# Minibinder mutations at a riboflavin kinase interface

Target, riboflavin kinase from the Parcubacteria group (possibly a single domain): MGIITIVGKLKSGRRIGRTIGFPTLNIPVSRVIKKDQWGVYFSLLKINGRIYPALTHLGPPKTFKLGRATCESYLLYFREKSPIIEVKKTLLLKLREIKNFPSIKELKKQIRQDVKAAKHFFGL

Starting minibinder, 68 residues: DKAVKFLYKLFQKLFKELIKTNDKDEAKDLIESFKKYIAKKYKKYKKIKKKYLKQLENLYKSLKELLK

Backbone model:
Amino acid sequence: MGIITIVGKLKSGRRIGRTIGFPTLNIPVSRVIKKDQWGVYFSLLKINGRIYPALTHLGPPKTFKLGRATCESYLLYFREKSPIIEVKKTLLLKLREIKNFPSIKELKKQIRQDVKAAKHFFGL
Amino acid sequence: DKAVKFLYKLFQKLFKELIKTNDKDEAKDLIESFKKYIAKKYKKYKKIKKKYLKQLENLYKSLKELLK
Repeated sequence: MGIITIVGKLKSGRRIGRTIGFPTLNIPVSRVIKKDQWGVYFSLLKINGRIYPALTHLGPPKTFKLGRATCESYLLYFREKSPIIEVKKTLLLKLREIKNFPSIKELKKQIRQDVKAAKHFFGL
Repeated sequence: DKAVKFLYKLFQKLFKELIKTNDKDEAKDLIESFKKYIAKKYKKYKKIKKKYLKQLENLYKSLKELLK
């Protein structure tokens, strides 16, 4: 059982995006993340003072230009109507390693499986 | 290992309760209550391996940082 803590902050004005019907939230990662720390994690996010369960993808940079690791979270639910002014993340347990997918269809299938596992983990 | 499964279930319960709270102080009290409860049950299960104790401490530190 490996527990990893990644704390990142988001300045005001960022809006929740959506990926395959799930609210998503990306934050910049200010520190170097080693390849052995990459993975998909069950996580807790604190958003405007409220704690949300999430699935967080911590992985390689999406662009060669920035070189920073990707920290992208899929919220199992989201109820905040106010603008997002503060976000913190704590990664609790690695569910699996990062995978490459041949298509968007296969990626969506895996994410749905991951969400099912996360709901079980959080007792939802 | 029964002790590991027991700790895992207790953490799931803690996370479920943390999700329900909107109060920073209530969340901190909840974490401290779970620490005390685990310490009590630790005596019952005896000899939780040192690596699990370190992971427990890292988890509490991480949760406290989350709540700051």

The site combines the target's strands, nearby loops and a helix near its C-terminus. From binder helix 1, F15 sits against a hydrophobic patch of target L44, L92, F121 and F122, flanked by Y8 on target F121 and I19 on target P53 and Y77. Binder helix 3 runs from target M1 and I3 to target K46 and K88, which form backbone hydrogen bonds with the binder's last residues.

All structures and binding outcomes here are computed predictions, not measurements. Each trial mutates the best design so far, called the current lead.

## 1. K20S

Binder K20, in helix 1, makes no lasting contact with the target. The binder bearing K20S is predicted to perform like the current lead. Serine finds no partner either, which likely explains the indifference, and the mutation is not kept.

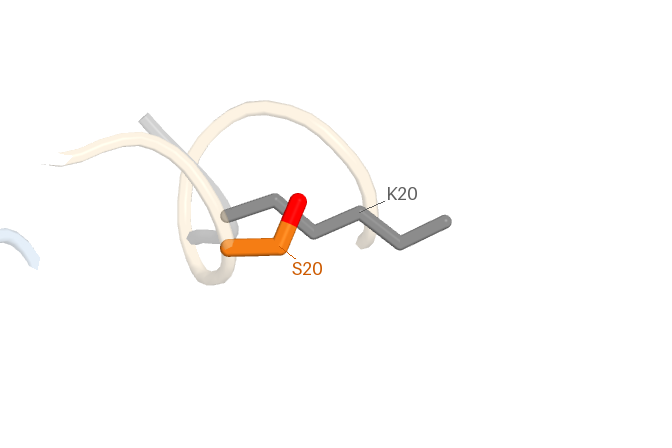
Close-up of K20S, with the old side chain gray and the new one orange; target residues, blue in other close-ups, are too distant to appear. Here and below, any dashes link polar atoms that lie close in one sampled model; the text goes by what most predictions agree on, which may be fewer bonds.

## 2. I19M/L67I

Binder I19 rests on target P53 and Y77, while binder L67, in helix 3, has a backbone hydrogen bond to target K46. Together the mutations raise predicted affinity, and this variant becomes the current lead.

M19 lies against target I51, P53 and F122, and I67 keeps the K46 bond. Binder Q12 gains contact with target F122, binder K16 bonds to the target G123 backbone, and binder L66 reaches target I51, though binder N22 loses its hydrogen bond to target R50. Flexible methionine may fit this hydrophobic surface better than branched isoleucine, but neither mutation is tested alone.

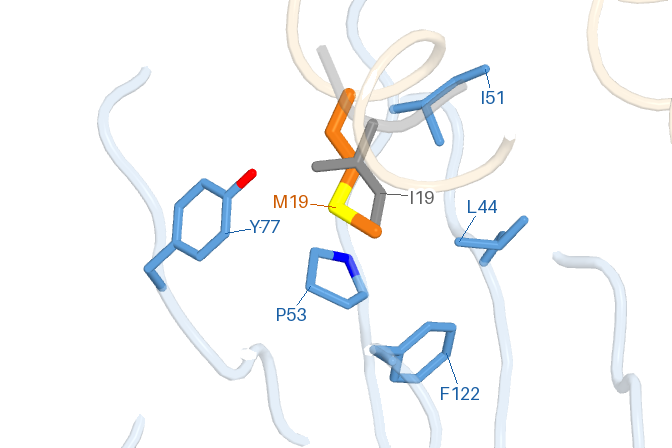
I19M among target L44, I51, P53, Y77 and F122.

## 3. T21S/I67M

Binder T21, in the loop after helix 1, grazes target G49, and binder I67 holds the backbone bond to target K46. One would expect this variant to bind more weakly than the current lead, so it is dropped.

S21 has no stable contact, while M67 keeps the bond and adds packing on target I51. These contacts do not readily explain the loss.

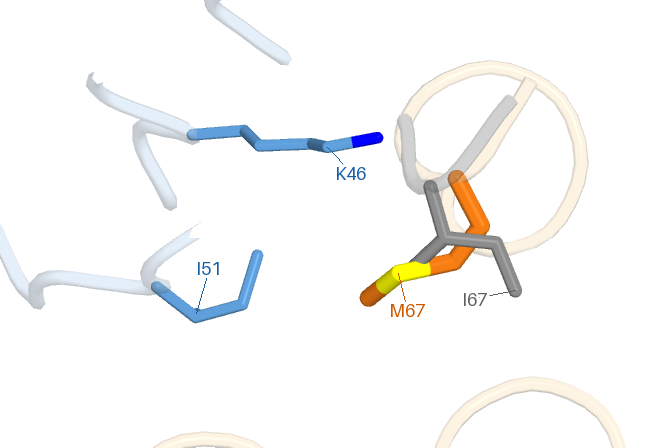
I67M beside target K46 and I51.

## 4. M19I/S62I

Binder M19 contacts target I51, P53 and F122, and binder S62, in helix 3, sits against target I3. The binder bearing M19I/S62I falls far short of the current lead in the predictions and is discarded.

It cannot be placed reliably on the target. Reverting position 19 may cost some packing, but the starting design docks with isoleucine there, so crowding by the larger residue at 62 is also a plausible cause.

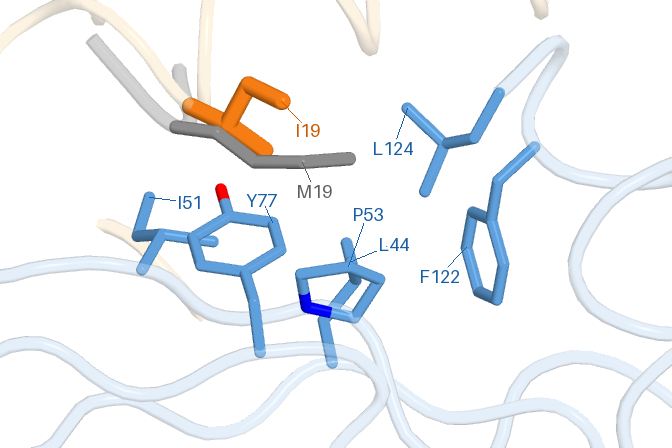
M19I with target L44, I51, P53, Y77, F122 and L124.

## 5. N22A

Binder loop residue N22 only brushes target G49 and R50. N22A leaves predicted affinity essentially unchanged. Alanine makes the same faint contacts, suggesting that the amide contributes little in this design. The current lead retains N22.

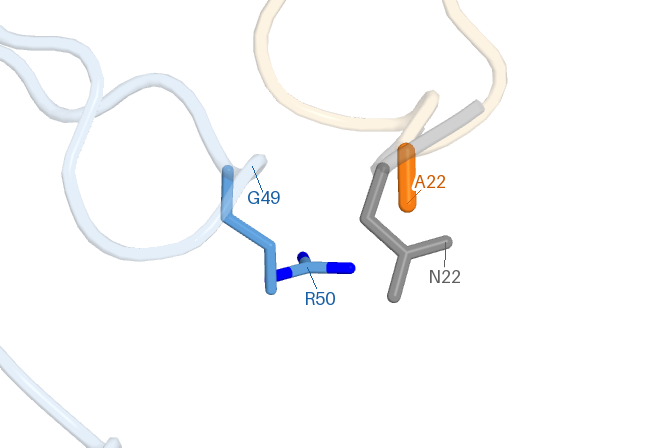
N22A next to target G49 and R50.

## 6. Q12R

Binder Q12, in helix 1, hydrogen bonds to the backbone of target H120 and F121 and lies against F122 and G123. One would expect the Q12R variant to bind about as tightly as the current lead.

Arginine keeps the H120 bond and the existing packing, loses the F121 bond and adds packing on H120. Binder S62 also moves from target I3 to T90. The gains and losses appear to cancel, and Q12 stays.

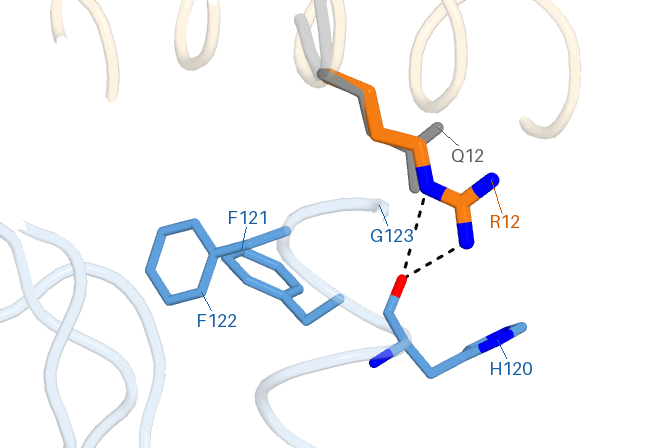
Q12R against target H120, F121, F122 and G123.

## 7. F11M

Binder F11, in helix 1, has no consistent target contact. The binder bearing F11M is predicted to outperform the current lead, and it takes over.

M11 packs against target F121. Because it comes alone, this mutation earns the credit. A flexible hydrophobic chain can probably reach the target's ring where a rigid phenylalanine cannot.

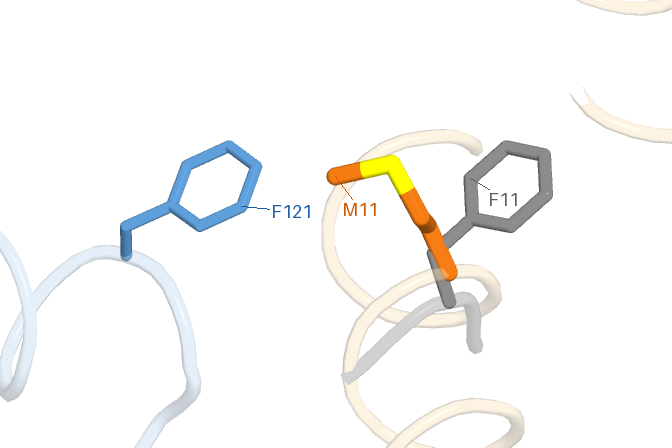
F11M beside target F121.

## 8. Q12E/L63H

Binder Q12 bonds to the backbone of target H120 and F121, and binder L63, in helix 3, lightly touches target L44. The pair sharply lowers predicted affinity and is rejected.

No dependable bound arrangement emerges. Glutamate cannot donate hydrogen bonds to backbone carbonyls as glutamine and arginine can, and histidine puts a polar group near a hydrophobic patch. Either could be responsible.

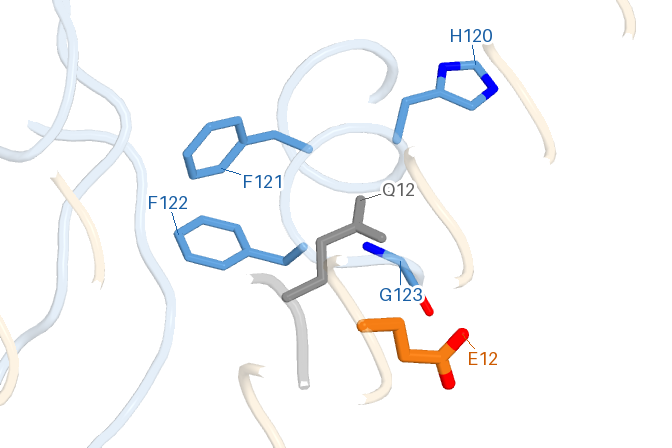
Q12E with target H120, F121, F122 and G123.

## 9. Y8F/M19E

In binder helix 1, Y8 bonds to the backbone of target H120 and F121 and rests on F121, while M19 covers target I51, P53 and F122. One would expect this variant to bind far more weakly than the current lead, which stands.

Its position on the target is uncertain. Phenylalanine lacks tyrosine's hydrogen-bonding hydroxyl, and glutamate would bury a charge against nonpolar side chains. The charge seems the greater liability, though the trial does not separate the two.

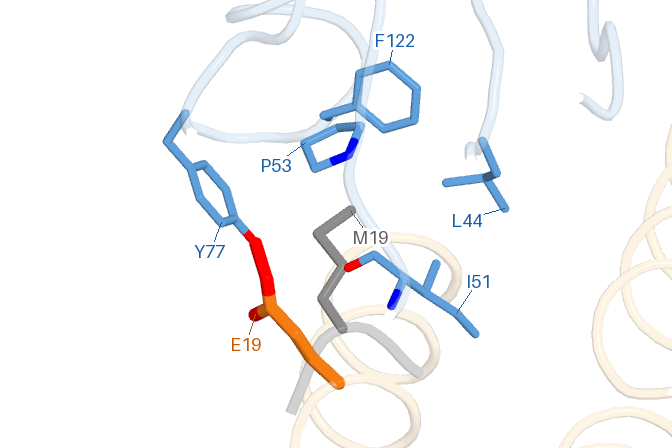
M19E among target L44, I51, P53, Y77 and F122.

## 10. T21E/N58V

Binder T21 skims target G49, and binder N58, in helix 3, skims target I3. The binder bearing T21E/N58V is predicted to roughly match the current lead and is not adopted.

E21 now leans on target R50 and V58 on target I3, but binder N22 loses its packing on R50. Rearranging these peripheral contacts seems to bring little net benefit.

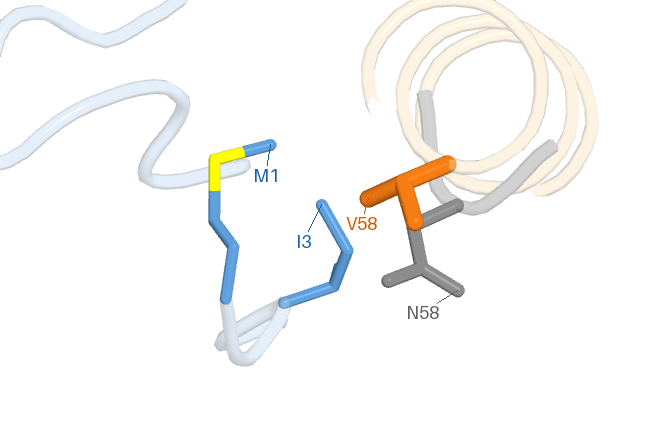
N58V near target M1 and I3.

## 11. S62N

Binder S62 makes only glancing contact with target I3, T5 and T90. S62N keeps computed affinity about the same, so serine remains.

Asparagine packs on target I3 and hydrogen bonds to its backbone and to T5. The new bonds may only repay the cost of stripping water from the polar groups involved.

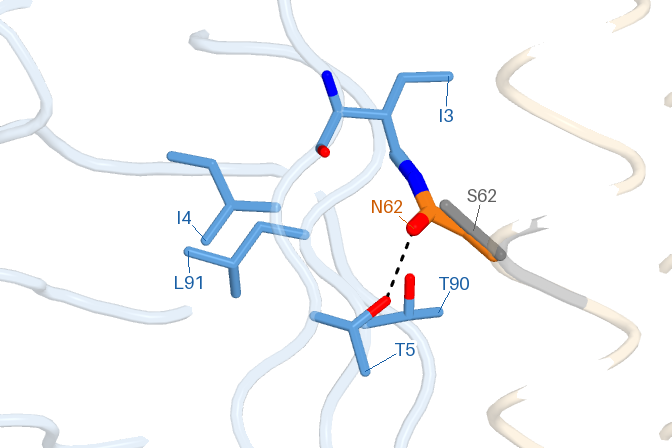
S62N with target I3, I4, T5, T90 and L91.

## 12. Y8L/I67G

Binder Y8 lies on target F121 and bonds to the H120 and F121 backbone, while binder I67 has its backbone bond to target K46. One would expect this variant to bind more weakly than the current lead, and it is set aside.

L8 still contacts F121 but makes neither hydrogen bond, and G67 hardly reaches K46. Binder L66 picks up a backbone bond to K46, binder M19 and K61 gain target Y77 and I3 respectively, and binder K16 loses packing on target G123. The missing hydroxyl, glycine's tendency to fray a helix, or both could explain the decline.

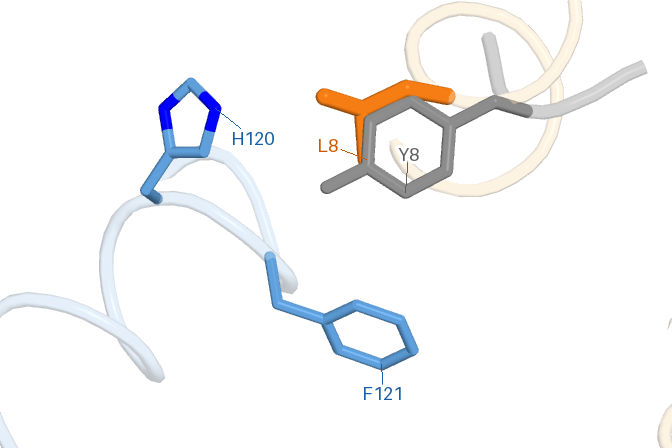
Y8L beside target H120 and F121.

## 13. L18P/L66A

Binder L18, in helix 1, just reaches target I51, whereas binder L66, in helix 3, nestles among target L44, K46, I51, K88 and T90. The binder bearing L18P/L66A is predicted to underperform the current lead by a wide margin and is dropped.

The binder shifts on the target. P18 meets target R79, and A66 retains only L44 and T90. Some contacts form elsewhere, but binder Y8 loses its packing on target F121 and binder Q12 loses its bonds to the target backbone. Proline probably distorts helix 1, while alanine leaves much of the leucine's space empty.

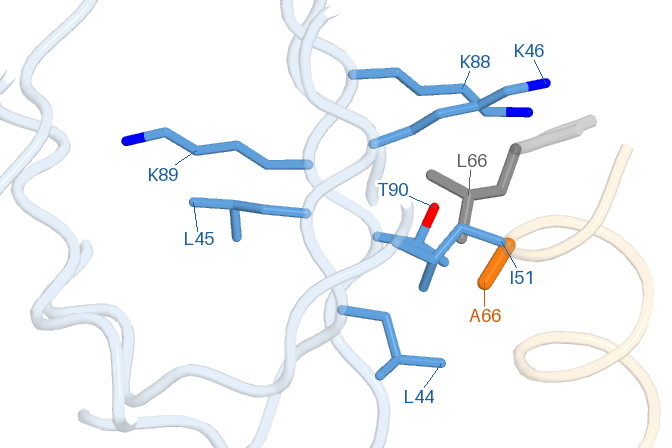
L66A amid target residues including L44, K46, I51, K88 and T90.

## 14. F15K/L18M

Binder F15 occupies the patch of target L44, L92, F121 and F122, and binder L18 grazes target I51. These mutations greatly lower predicted affinity, and neither is kept.

The variant has no well-defined binding pose. The likeliest reason is that a charged lysine replaces an aromatic ring at the hydrophobic center of the interface, although L18M may contribute.

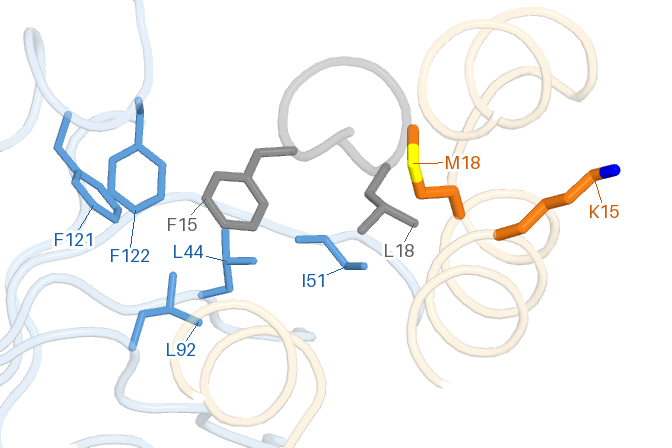
F15K/L18M laid onto the earlier design's pose, with target L44, I51, L92, F121 and F122.

## 15. L18M/L63E

Binder L18 and L63 have marginal contacts with target I51 and L44, respectively. One would expect this variant to bind much more weakly than the current lead, which is retained.

Again the binder cannot be placed with confidence. Both polar replacements of L63 accompany large losses, hinting that this leucine supports the binder's own core or the edge of the hydrophobic patch. However, L18M also appears only in variants with large losses, so the cause is unresolved.

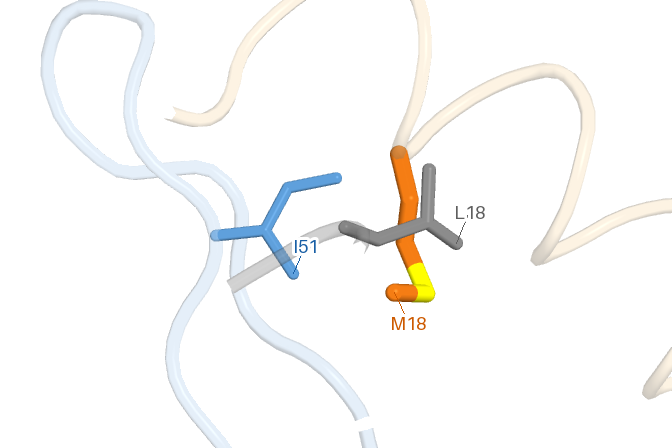
L18M next to target I51.

## 16. N22T/L59I

Binder N22 rests against target R50, and binder L59, in helix 3, against target I3. The binder bearing N22T/L59I is predicted to outperform the current lead and replaces it.

T22 stays on R50, while I59 contacts target L92 instead of I3. Binder Q55 gains target L93, and binder S62 gains packing and a backbone hydrogen bond with target T90. Binder Y8, K16 and M19 lose packing on target F121, G123 and F122, respectively. Helix 3 may sit better along the target's strand, but the gain cannot be assigned to either mutation alone.

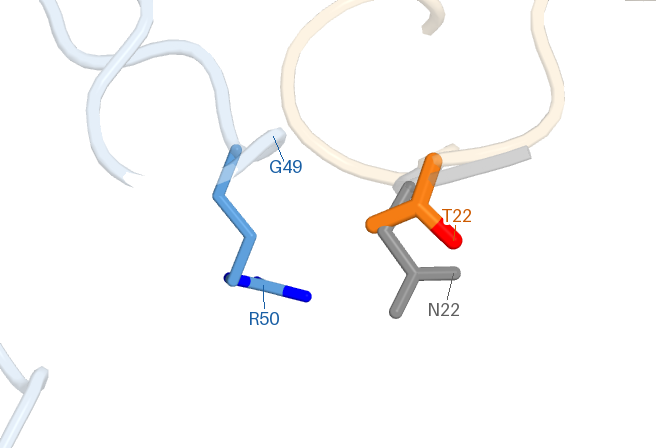
N22T beside target G49 and R50.

## 17. K16L/K61I

Binder K16, in helix 1, bonds to the backbone of target G123, and binder K61, in helix 3, lies on target I3. The pair leaves modeled affinity about where it is and is not carried forward.

L16 only brushes target F122, G123 and L124, while I61 keeps the I3 contact. Binder S62 and K68 lose backbone bonds to target T90 and K88, respectively. The lost hydrogen bonds may be worth little, or the added hydrophobicity may offset them.

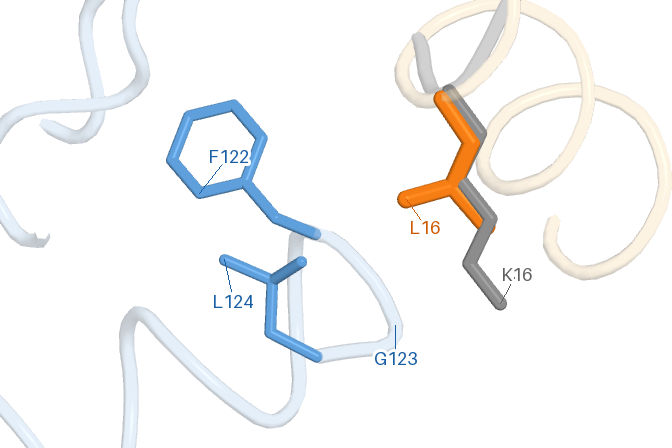
K16L near target F122, G123 and L124.

## Final design

The best design is the lead from trial 16, carrying F11M/I19M/N22T/L59I/L67I. It is predicted to bind far better than the starting design, with a confidently modeled interface.

Final sequence: DKAVKFLYKLMQKLFKELMKTTDKDEAKDLIESFKKYIAKKYKKYKKIKKKYLKQLENIYKSLKELIK

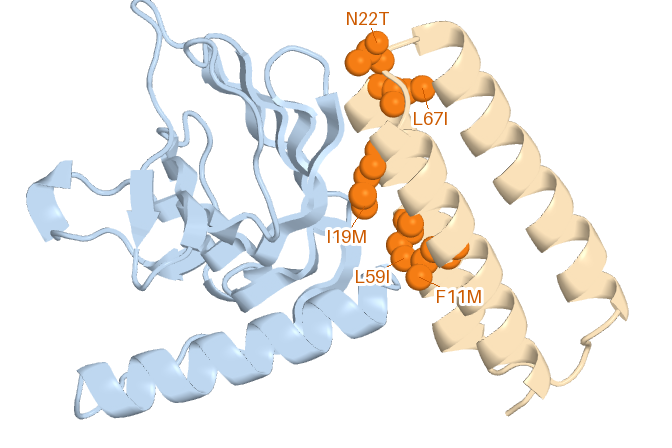
The final complex, with the target pale blue, the binder pale orange and side chains that differ from the start as orange spheres.

## What this target wants from a binder

The predictions favor a hydrophobic stripe on binder helix 1: aromatic F15 against target L44, L92, F121 and F122, with flexible methionines at 11, for target F121, and at 19, for target I51, P53 and Y77. Beside it, they favor a hydrogen-bond donor at binder position 12, glutamine or arginine, facing the backbone around target H120. Tyrosine at binder position 8 seems worth preserving.

On binder helix 3, the favored arrangement has leucine at 66 between target L44, I51 and their neighbors, and isoleucine at 59 on target L92, accompanied by loop threonine 22 on target R50. Of the retained mutations, only F11M is tested alone.

The predictions disfavor variants with charge at binder positions 15 or 19, glutamate at 12, polar residues at 63, isoleucine at 62, alanine at 66, replacements of L18 or glycine at 67, although each warning comes from paired mutations. Extra peripheral contacts around target I3 and T5 bring no clear predicted gain.